# Refining an antibody Fv against a death-on-curing toxin

The starting design was an antibody Fv set against a type II toxin-antitoxin death-on-curing family toxin from a Rhodothermaceae bacterium. Nothing here was made or assayed; all structures and binding effects were computed.

Target: MITRDHYRVELRDALRANQLAVGAKSRVLRESDLLSALGRPYHGYHESIYEKAAALVHAIIFNHAFFDGNKRTALYLVELLLKKSGYKLLGSDAEIYQNFCFVAAGKLSYEGLKEWLESIIVPLD

Starting design: VH: EVQLVESGGGLVQPGGSLRLSCAASGFTLDDYAIHWVRQAPGKGLEWVGAIRLSRDTINYADSVKGRFTISADTSKNTAYLQMNSLRAEDTAVYYCARLNFLFDDADGGYWGQGTLVTVSS VL: DIQMTQSPSSLSASVGDRVTITCRASQVLFNSLAWYQQKPGKAPKLLIYADNKLQSGVPSRFSGSGSGTDFTLTISSLQPEDFATYYCQQYFRYPYTFGQGTKVEIK

This is the structural model for those sequences.
Amino acid sequence: MITRDHYRVELRDALRANQLAVGAKSRVLRESDLLSALGRPYHGYHESIYEKAAALVHAIIFNHAFFDGNKRTALYLVELLLKKSGYKLLGSDAEIYQNFCFVAAGKLSYEGLKEWLESIIVPLD
Amino acid sequence: EVQLVESGGGLVQPGGSLRLSCAASGFTLDDYAIHWVRQAPGKGLEWVGAIRLSRDTINYADSVKGRFTISADTSKNTAYLQMNSLRAEDTAVYYCARLNFLFDDADGGYWGQGTLVTVSS
Amino acid sequence: DIQMTQSPSSLSASVGDRVTITCRASQVLFNSLAWYQQKPGKAPKLLIYADNKLQSGVPSRFSGSGSGTDFTLTISSLQPEDFATYYCQQYFRYPYTFGQGTKVEIK
Repeated sequence: MITRDHYRVELRDALRANQLAVGAKSRVLRESDLLSALGRPYHGYHESIYEKAAALVHAIIFNHAFFDGNKRTALYLVELLLKKSGYKLLGSDAEIYQNFCFVAAGKLSYEGLKEWLESIIVPLD
Repeated sequence: EVQLVESGGGLVQPGGSLRLSCAASGFTLDDYAIHWVRQAPGKGLEWVGAIRLSRDTINYADSVKGRFTISADTSKNTAYLQMNSLRAEDTAVYYCARLNFLFDDADGGYWGQGTLVTVSS
Repeated sequence: DIQMTQSPSSLSASVGDRVTITCRASQVLFNSLAWYQQKPGKAPKLLIYADNKLQSGVPSRFSGSGSGTDFTLTISSLQPEDFATYYCQQYFRYPYTFGQGTKVEIK
């Protein structure tokens, strides 16, 4: 099955991931922004897994969906999206986190993030 | 509260096999990479490999690739290092460690006490 | 692979001395350099992560500086419990690599 077999990250996944990231400090900044970020991979033209992963990560980080831990939450969520969709993320945590920091600073666009993800996302064996 | 405890070290002949265990507590293996690092007597630290269950990835140092296998059993919250075709130069104290240093916090720097593997005729 | 070159390999110092240890990476690191202390028969203990961030519970006499490829661990006033071997480690890319170590001995 093609793009329709990609897992849809749910609100409960995001809340769990943020709690894992920051513990008792876990707090949604604005629920509507979080729901928008979670929906973005599945609106319109995000057909490939690379596009969905980039849309998800960019939306969580750049839109500040949570009060704190947005980069770490985005990492946990993209790992979940990929694993449940038949893919895995190569590279070390530090390299991935560097790119996420560039997204947060506005130095890495959605397109740049997608291109980099194409280089480190591979199918599961 | 985070603890890592290695076990399974011992004396083994060249060409032999041994399996090390790394029992984790205070966190779940699903959430963190587990690394194996070794130290030959009187020598420095050498990274052996890592397993990251959340990414379904396993990485090995070139010196052990093809001979060592890292695995995990999430029901026991335990990682394993299966060492085959052992050589004298594999003699070392083997540590398991959580070496995750995300930018915003220090979730890394947790090491077990180590377990000694001696490969000798 | 990223090679870590640490210097000196050993040094002798007195209590109260300022001690500096250097570490050079063969490639640029981005907030991914750690320093460890190791005493005989013990596991390494994390001192510094992300180039210059002090781990919780580590005395403030330890500090990390530098970025990119050149890094320094400083002990501002050496204490008797600081006699140990020190390692730098990069965690930017696999394989993770360590410097060869610096043994700090009492004069």

Numbering is sequential along each chain. HC and LC mark the antibody's heavy and light chains, and unmarked residues belong to the target.

HC Arg52 and HC Arg55 formed salt bridges with Asp93, and HC Arg55 also paired with Glu79. In HC CDR3, HC Leu102 and HC Phe103 rested on Tyr97. The light chain lay along the same helix, with LC Phe92 against Ala94, Glu95 and Gln98, and LC Arg93 paired with Glu95. Each candidate was built from and compared with the parent, the best design so far.

## HC CDR2 and the acidic patch

The first candidate modeled HC tyrosine 32 to tryptophan and HC arginine 55 to leucine, and it appeared to impair binding severely. No reliable pose emerged. HC Tyr32 had made no lasting contact, whereas HC Arg55 had bridged Glu79 and Asp93 and hydrogen-bonded to the Gly91 backbone. Leucine can do neither, making it the likelier cause.

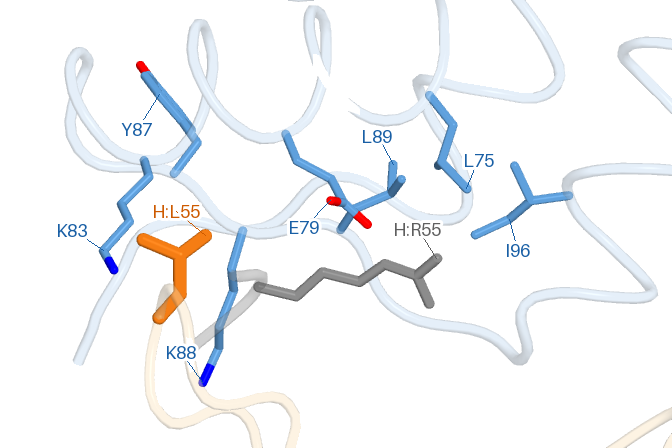
HC arginine 55 to leucine, overlaid on the parent's pose near Glu79 and Leu89, with the old side chain gray, the new one orange and target residues blue. Dashes in these pictures mark polar contacts in a single prediction; the text counts only contacts that most of the models share.

Incorporating HC arginine 55 to lysine, LC tyrosine 91 to asparagine and LC phenylalanine 92 to arginine was predicted to reduce affinity sharply. The pose was again uncertain. Lysine keeps the charge but lacks arginine's branched hydrogen-bonding head, and the light chain simultaneously lost its rings beside Ala94. Either loss could have mattered.

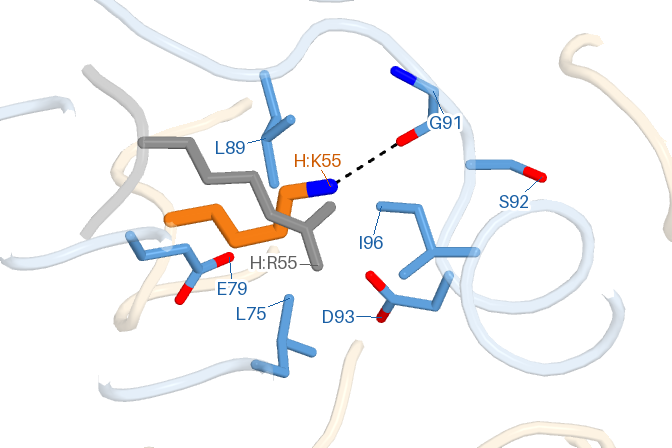
HC arginine 55 to lysine, with Glu79, Gly91 and Asp93.

## The CDR3 loops and the target's helices

Once HC leucine 102 to glycine was adopted, the Fv was expected to bind more tightly, and this candidate became the parent. Leucine had lain against Asp93 and Tyr97, while glycine only grazed Tyr97. However, neighboring HC Phe103 gained packing on Phe100 and a backbone hydrogen bond to Arg72. The smaller, more flexible residue probably let that ring settle between the helices.

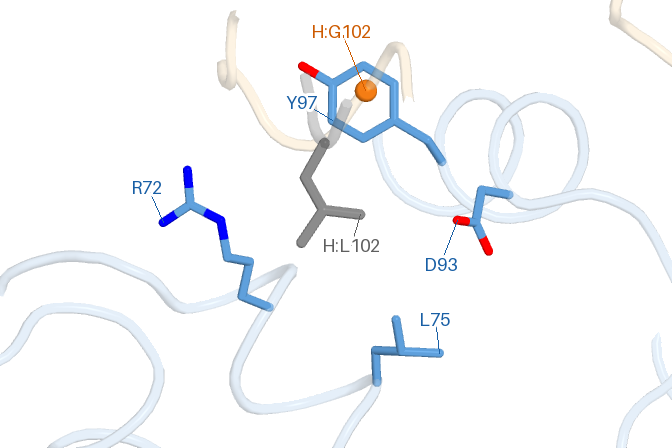
HC leucine 102 to glycine, with Arg72, Asp93 and Tyr97.

Carrying HC arginine 52 to asparagine, HC asparagine 100 to proline and LC arginine 93 to serine, the next candidate was about level with the parent in predicted binding and was not kept. Both arginines' salt bridges, to Asp93 and Glu95, vanished, as did hydrogen bonds to Asp93 and Arg72. New packing by HC Phe101 on Arg72 and HC Phe103 on Asp93 may have compensated.

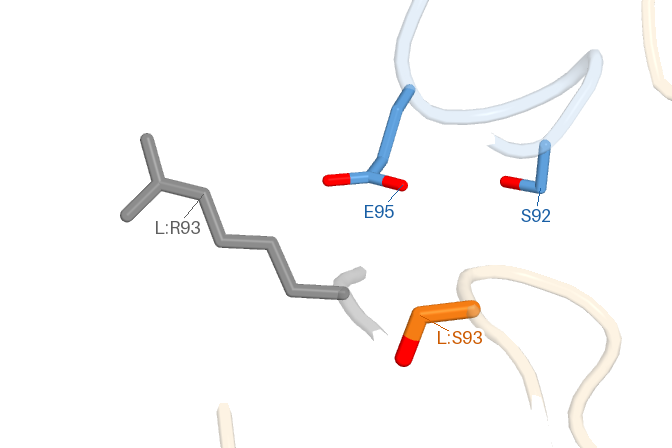
LC arginine 93 to serine, with Ser92 and Glu95.

HC alanine 33 to serine and LC phenylalanine 92 to tyrosine were modeled together and appeared to enhance binding, so both were carried forward. HC position 33 had no steady contact either way. The tyrosine kept the backbone hydrogen bond to Ser92 and packing on Glu95, gave up Ala94, and hydrogen-bonded to Asn99. A hydroxyl plausibly suited this polar surface, though its effect was not isolated.

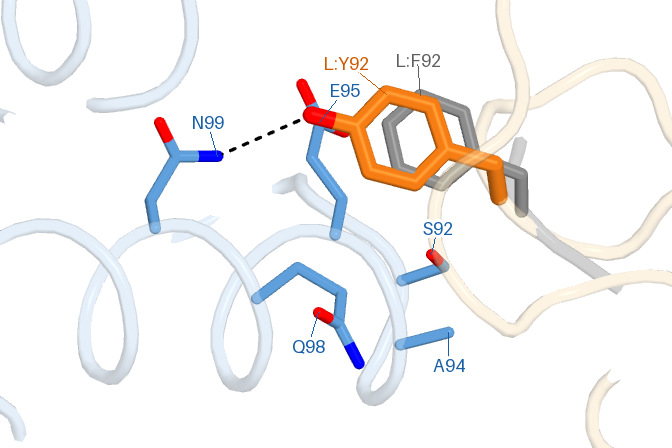
LC phenylalanine 92 to tyrosine, with Ser92, Glu95 and Asn99.

Introducing HC threonine 57 to alanine, HC phenylalanine 103 to leucine and HC aspartate 104 to glutamate lowered predicted affinity. The phenyl ring had nestled among Lys71, Arg72, Leu75, Ile96, Tyr97 and Phe100, but leucine merely brushed Tyr97. HC Ala57 lost Lys88, and HC Arg55 lost its bond to Gly91. New packing by HC Glu104 on Tyr97 apparently could not offset these losses.

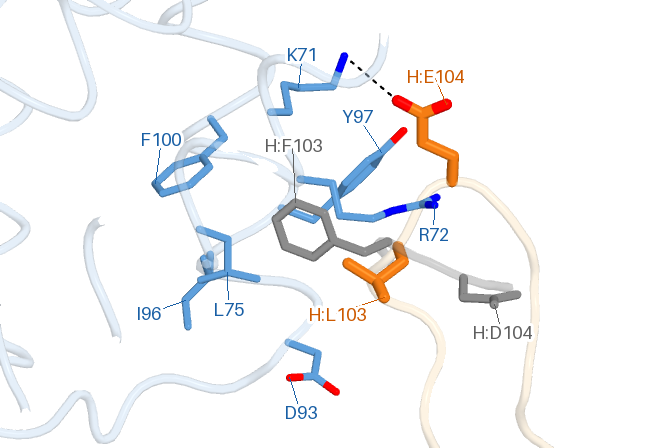
HC phenylalanine 103 to leucine and HC aspartate 104 to glutamate, with Arg72, Leu75, Tyr97 and Phe100.

With HC leucine 29 to isoleucine, HC glycine 102 to leucine and LC phenylalanine 30 to tyrosine, the modeled Fv bound far more loosely. HC position 29 stayed off the target, and LC Tyr30 kept the packing on Gln98 and Phe102. The restored leucine found no stable contact, while HC Phe103 lost Ile96 and its Arg72 hydrogen bond, consistent with bulk hindering the ring. LC Tyr92 also lost Asn99.

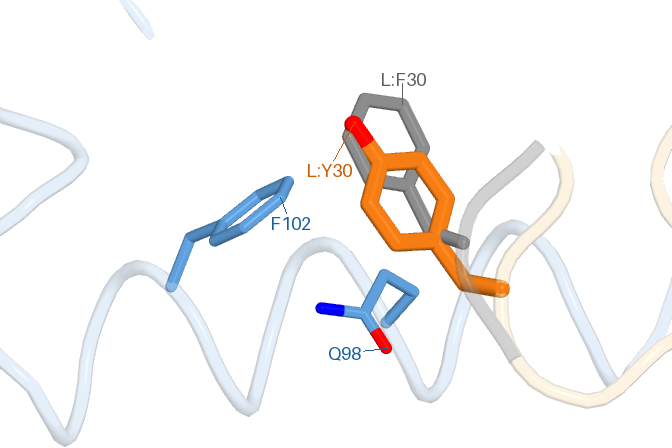
LC phenylalanine 30 to tyrosine, with Gln98 and Phe102.

Bearing LC phenylalanine 30 to tyrosine and LC tyrosine 92 to arginine, another candidate was greatly impaired in computed binding. LC Tyr30 left Phe102 and scarcely reached Gln98. LC Arg92 retained the backbone bond to Ser92 but lost Glu95 and Asn99. Much of the light chain's aromatic packing on this helix was gone, which probably explained the drop.

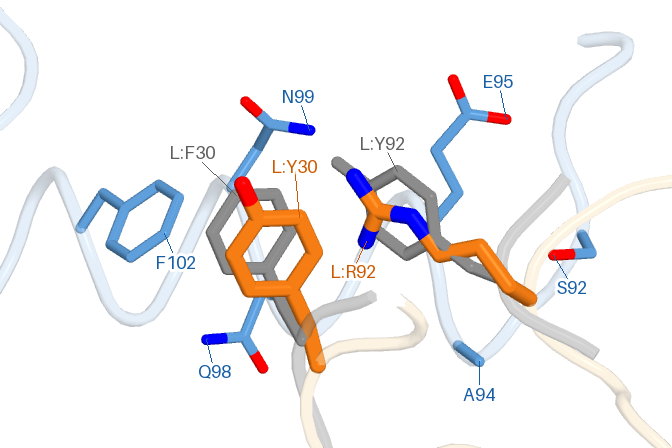
LC tyrosine 92 to arginine and LC phenylalanine 30 to tyrosine, with Glu95, Gln98, Asn99 and Phe102.

## HC CDR3 and its surroundings

Modeling HC glycine 108 to serine, HC glycine 109 to alanine and LC aspartate 51 to alanine suggested enhanced binding, and all three entered the parent. None of these positions held a target contact before or after. Elsewhere, HC Phe103 gained Asp93 and LC Tyr92 regained Ala94, while hydrogen bonds to Asp93 and Asn99 disappeared. Replacing glycines may have stiffened HC CDR3, but the contacts did not explain the gain.

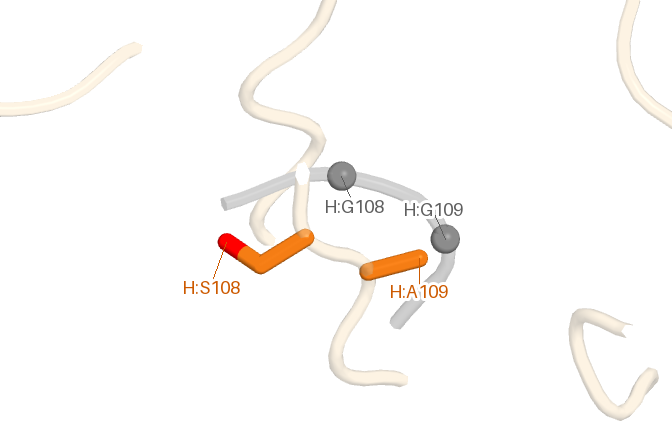
HC glycine 108 to serine and HC glycine 109 to alanine, with no target residue close enough to draw.

Incorporating HC phenylalanine 103 to histidine was predicted to reduce affinity. Histidine hydrogen-bonded to Asp93, and HC Asp104 to Tyr97, but the broad packing from Lys71 across to Phe100 was lost. This single mutation showed the position's importance and suggested that the largely nonpolar pocket preferred a hydrophobic ring to a smaller, polar one.

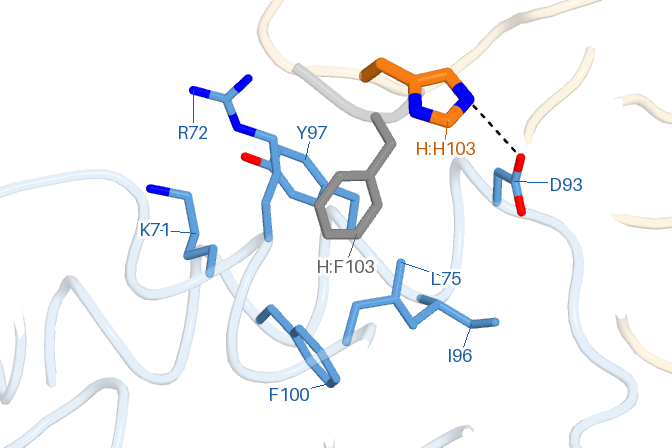
HC phenylalanine 103 to histidine, with Leu75, Asp93, Tyr97 and Phe100.

Given HC phenylalanine 101 to isoleucine, the Fv was expected to bind much as before, and the parent stayed. This ring had only skimmed Asp93 and Ala94, so little was lost when isoleucine fell out of contact. The backbone bond from HC Phe103 to Arg72 also disappeared, suggesting it was dispensable.

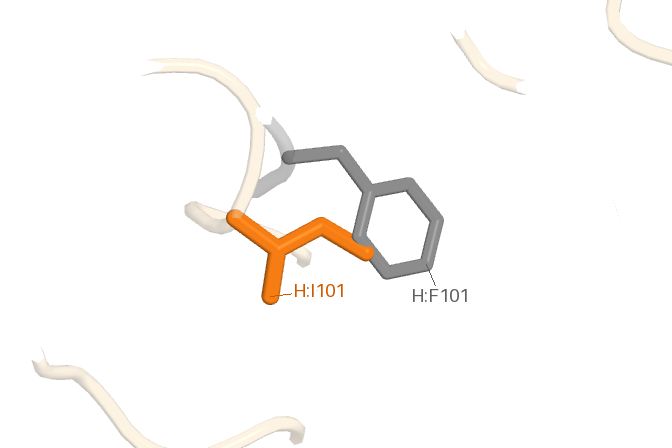
HC phenylalanine 101 to isoleucine, with no target residue near enough to draw.

Carrying HC aspartate 104 to threonine, LC tyrosine 92 to arginine and LC tyrosine 94 to histidine, a candidate was impaired in predicted binding. Threonine gave up the salt bridge that HC Asp104 now made with Arg72. LC Arg92 kept Ser92 and Glu95 but lost Ala94 and Gln98, while LC His94 still rested on Ser92. HC Thr57 also left Lys88 and Leu90, so the cost may have been shared.

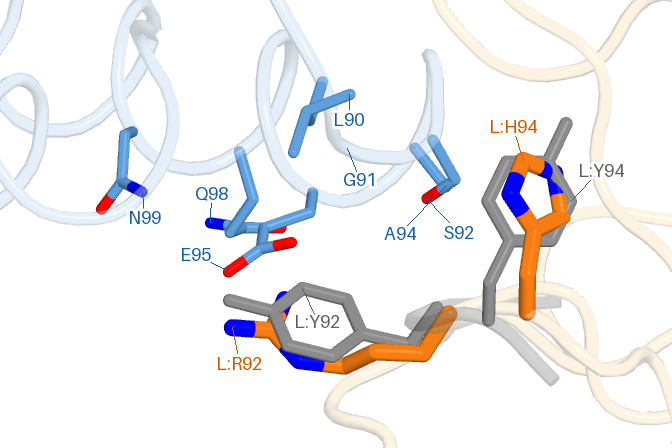
LC tyrosine 92 to arginine and LC tyrosine 94 to histidine, with Ser92, Ala94, Glu95 and Gln98.

HC asparagine 100 to valine was modeled alone and appeared to impair binding. Neither residue steadily touched the target, and HC Phe101 even gained packing on Asp93, so the contacts offered no explanation. Branched valine may have altered the loop's preferred shape.

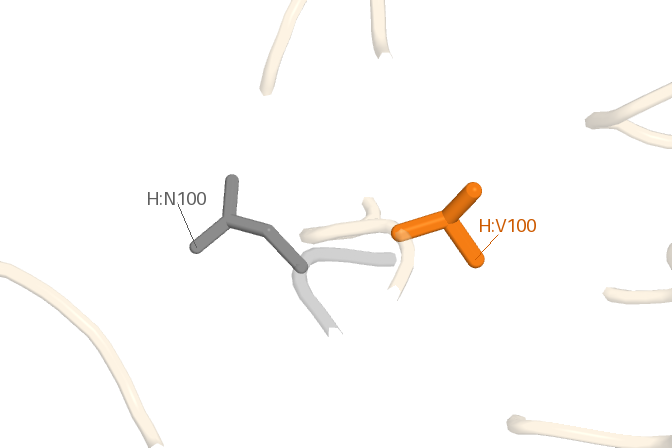
HC asparagine 100 to valine, with no target residue in drawing range.

Combining HC phenylalanine 103 to leucine, HC aspartate 104 to serine and LC arginine 93 to serine reduced computed affinity. Leucine held only Tyr97, and the serines forfeited the salt bridges to Arg72 and Glu95. LC Ser93 had been tolerated in an earlier combination, pointing toward the heavy-chain mutations.

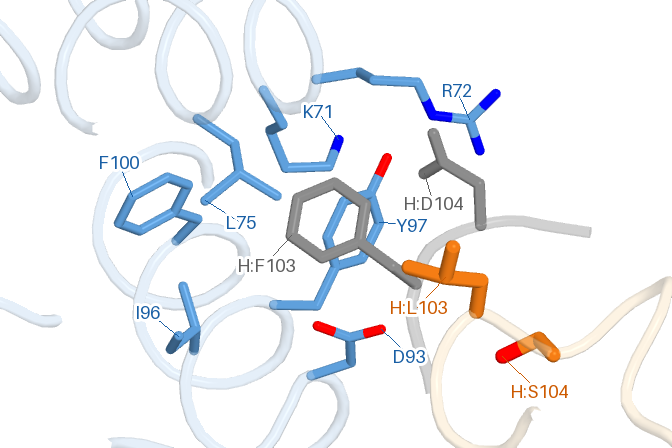
HC phenylalanine 103 to leucine and HC aspartate 104 to serine, with Arg72, Leu75, Tyr97 and Phe100.

## HC CDR1 and CDR2 at the rim

With HC leucine 29 to isoleucine alone, the Fv was predicted to bind about as before, and the mutation was dropped. Neither side chain engaged the target. The earlier steep decline involving this mutation therefore probably came from its companions.

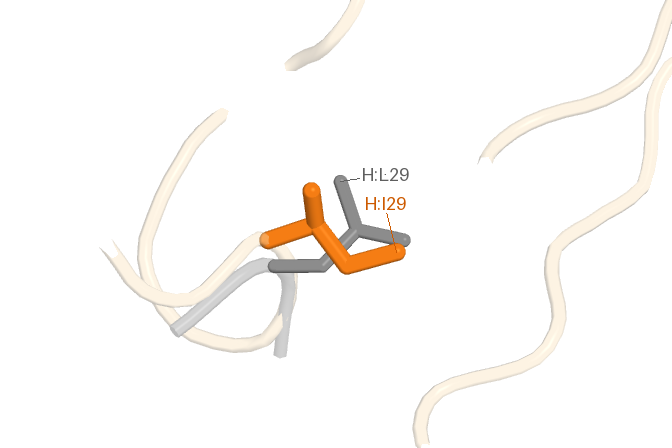
HC leucine 29 to isoleucine, with no target residue close enough to show.

Carrying HC aspartate 56 to glutamate, the Fv was essentially unchanged in modeled binding, and the parent was retained. The longer side chain added a salt bridge to Lys83 and packing on Leu124, while the backbone bond to Lys88 persisted. Such peripheral contacts may barely repay the cost of shedding water and immobilizing a flexible side chain.

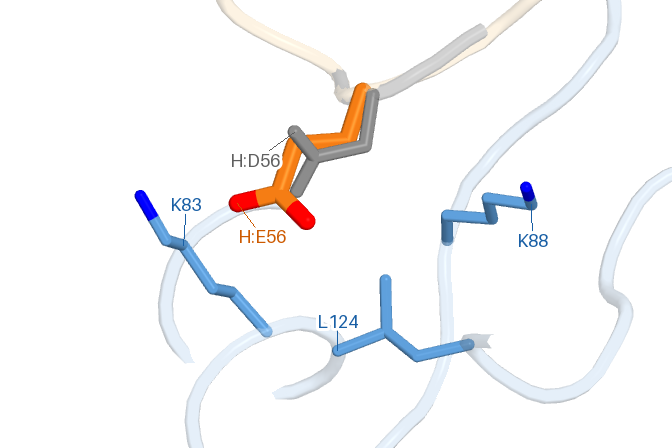
HC aspartate 56 to glutamate, with Lys83, Lys88 and Leu124.

## The assembled interface

The best design combined HC alanine 33 to serine, HC leucine 102 to glycine, HC glycine 108 to serine, HC glycine 109 to alanine, LC aspartate 51 to alanine and LC phenylalanine 92 to tyrosine. It was predicted to bind far better than the start, with a confidently modeled interface.

Final design: VH: EVQLVESGGGLVQPGGSLRLSCAASGFTLDDYSIHWVRQAPGKGLEWVGAIRLSRDTINYADSVKGRFTISADTSKNTAYLQMNSLRAEDTAVYYCARLNFGFDDADSAYWGQGTLVTVSS VL: DIQMTQSPSSLSASVGDRVTITCRASQVLFNSLAWYQQKPGKAPKLLIYAANKLQSGVPSRFSGSGSGTDFTLTISSLQPEDFATYYCQQYYRYPYTFGQGTKVEIK

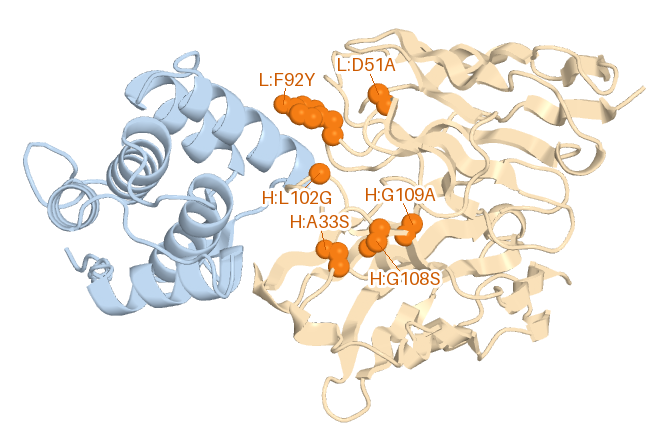
The final complex, with the target pale blue, the binder pale orange and side chains differing from the start as orange spheres.

The predictions favored phenylalanine at HC 103, filling the pocket around Leu75, Ile96, Tyr97 and Phe100, with glycine at HC 102 apparently making room. They also favored arginine at HC 55 between Glu79 and Asp93, and aromatic rings at LC 30 (phenylalanine) and LC 92 (tyrosine) along the helix bearing Gln98. Aspartate at HC 104 complemented Arg72. Apart from HC 102 and HC 103, these preferences rested on combined mutations.

The models disfavored leucine or histidine at HC 103, bulk at HC 102 and valine at HC 100. Every candidate that replaced HC Arg55, or introduced LC Tyr30 or LC Arg92, also lost predicted affinity. Adding a salt bridge at the rim brought no clear computed benefit, whereas seating the central ring well appeared to matter.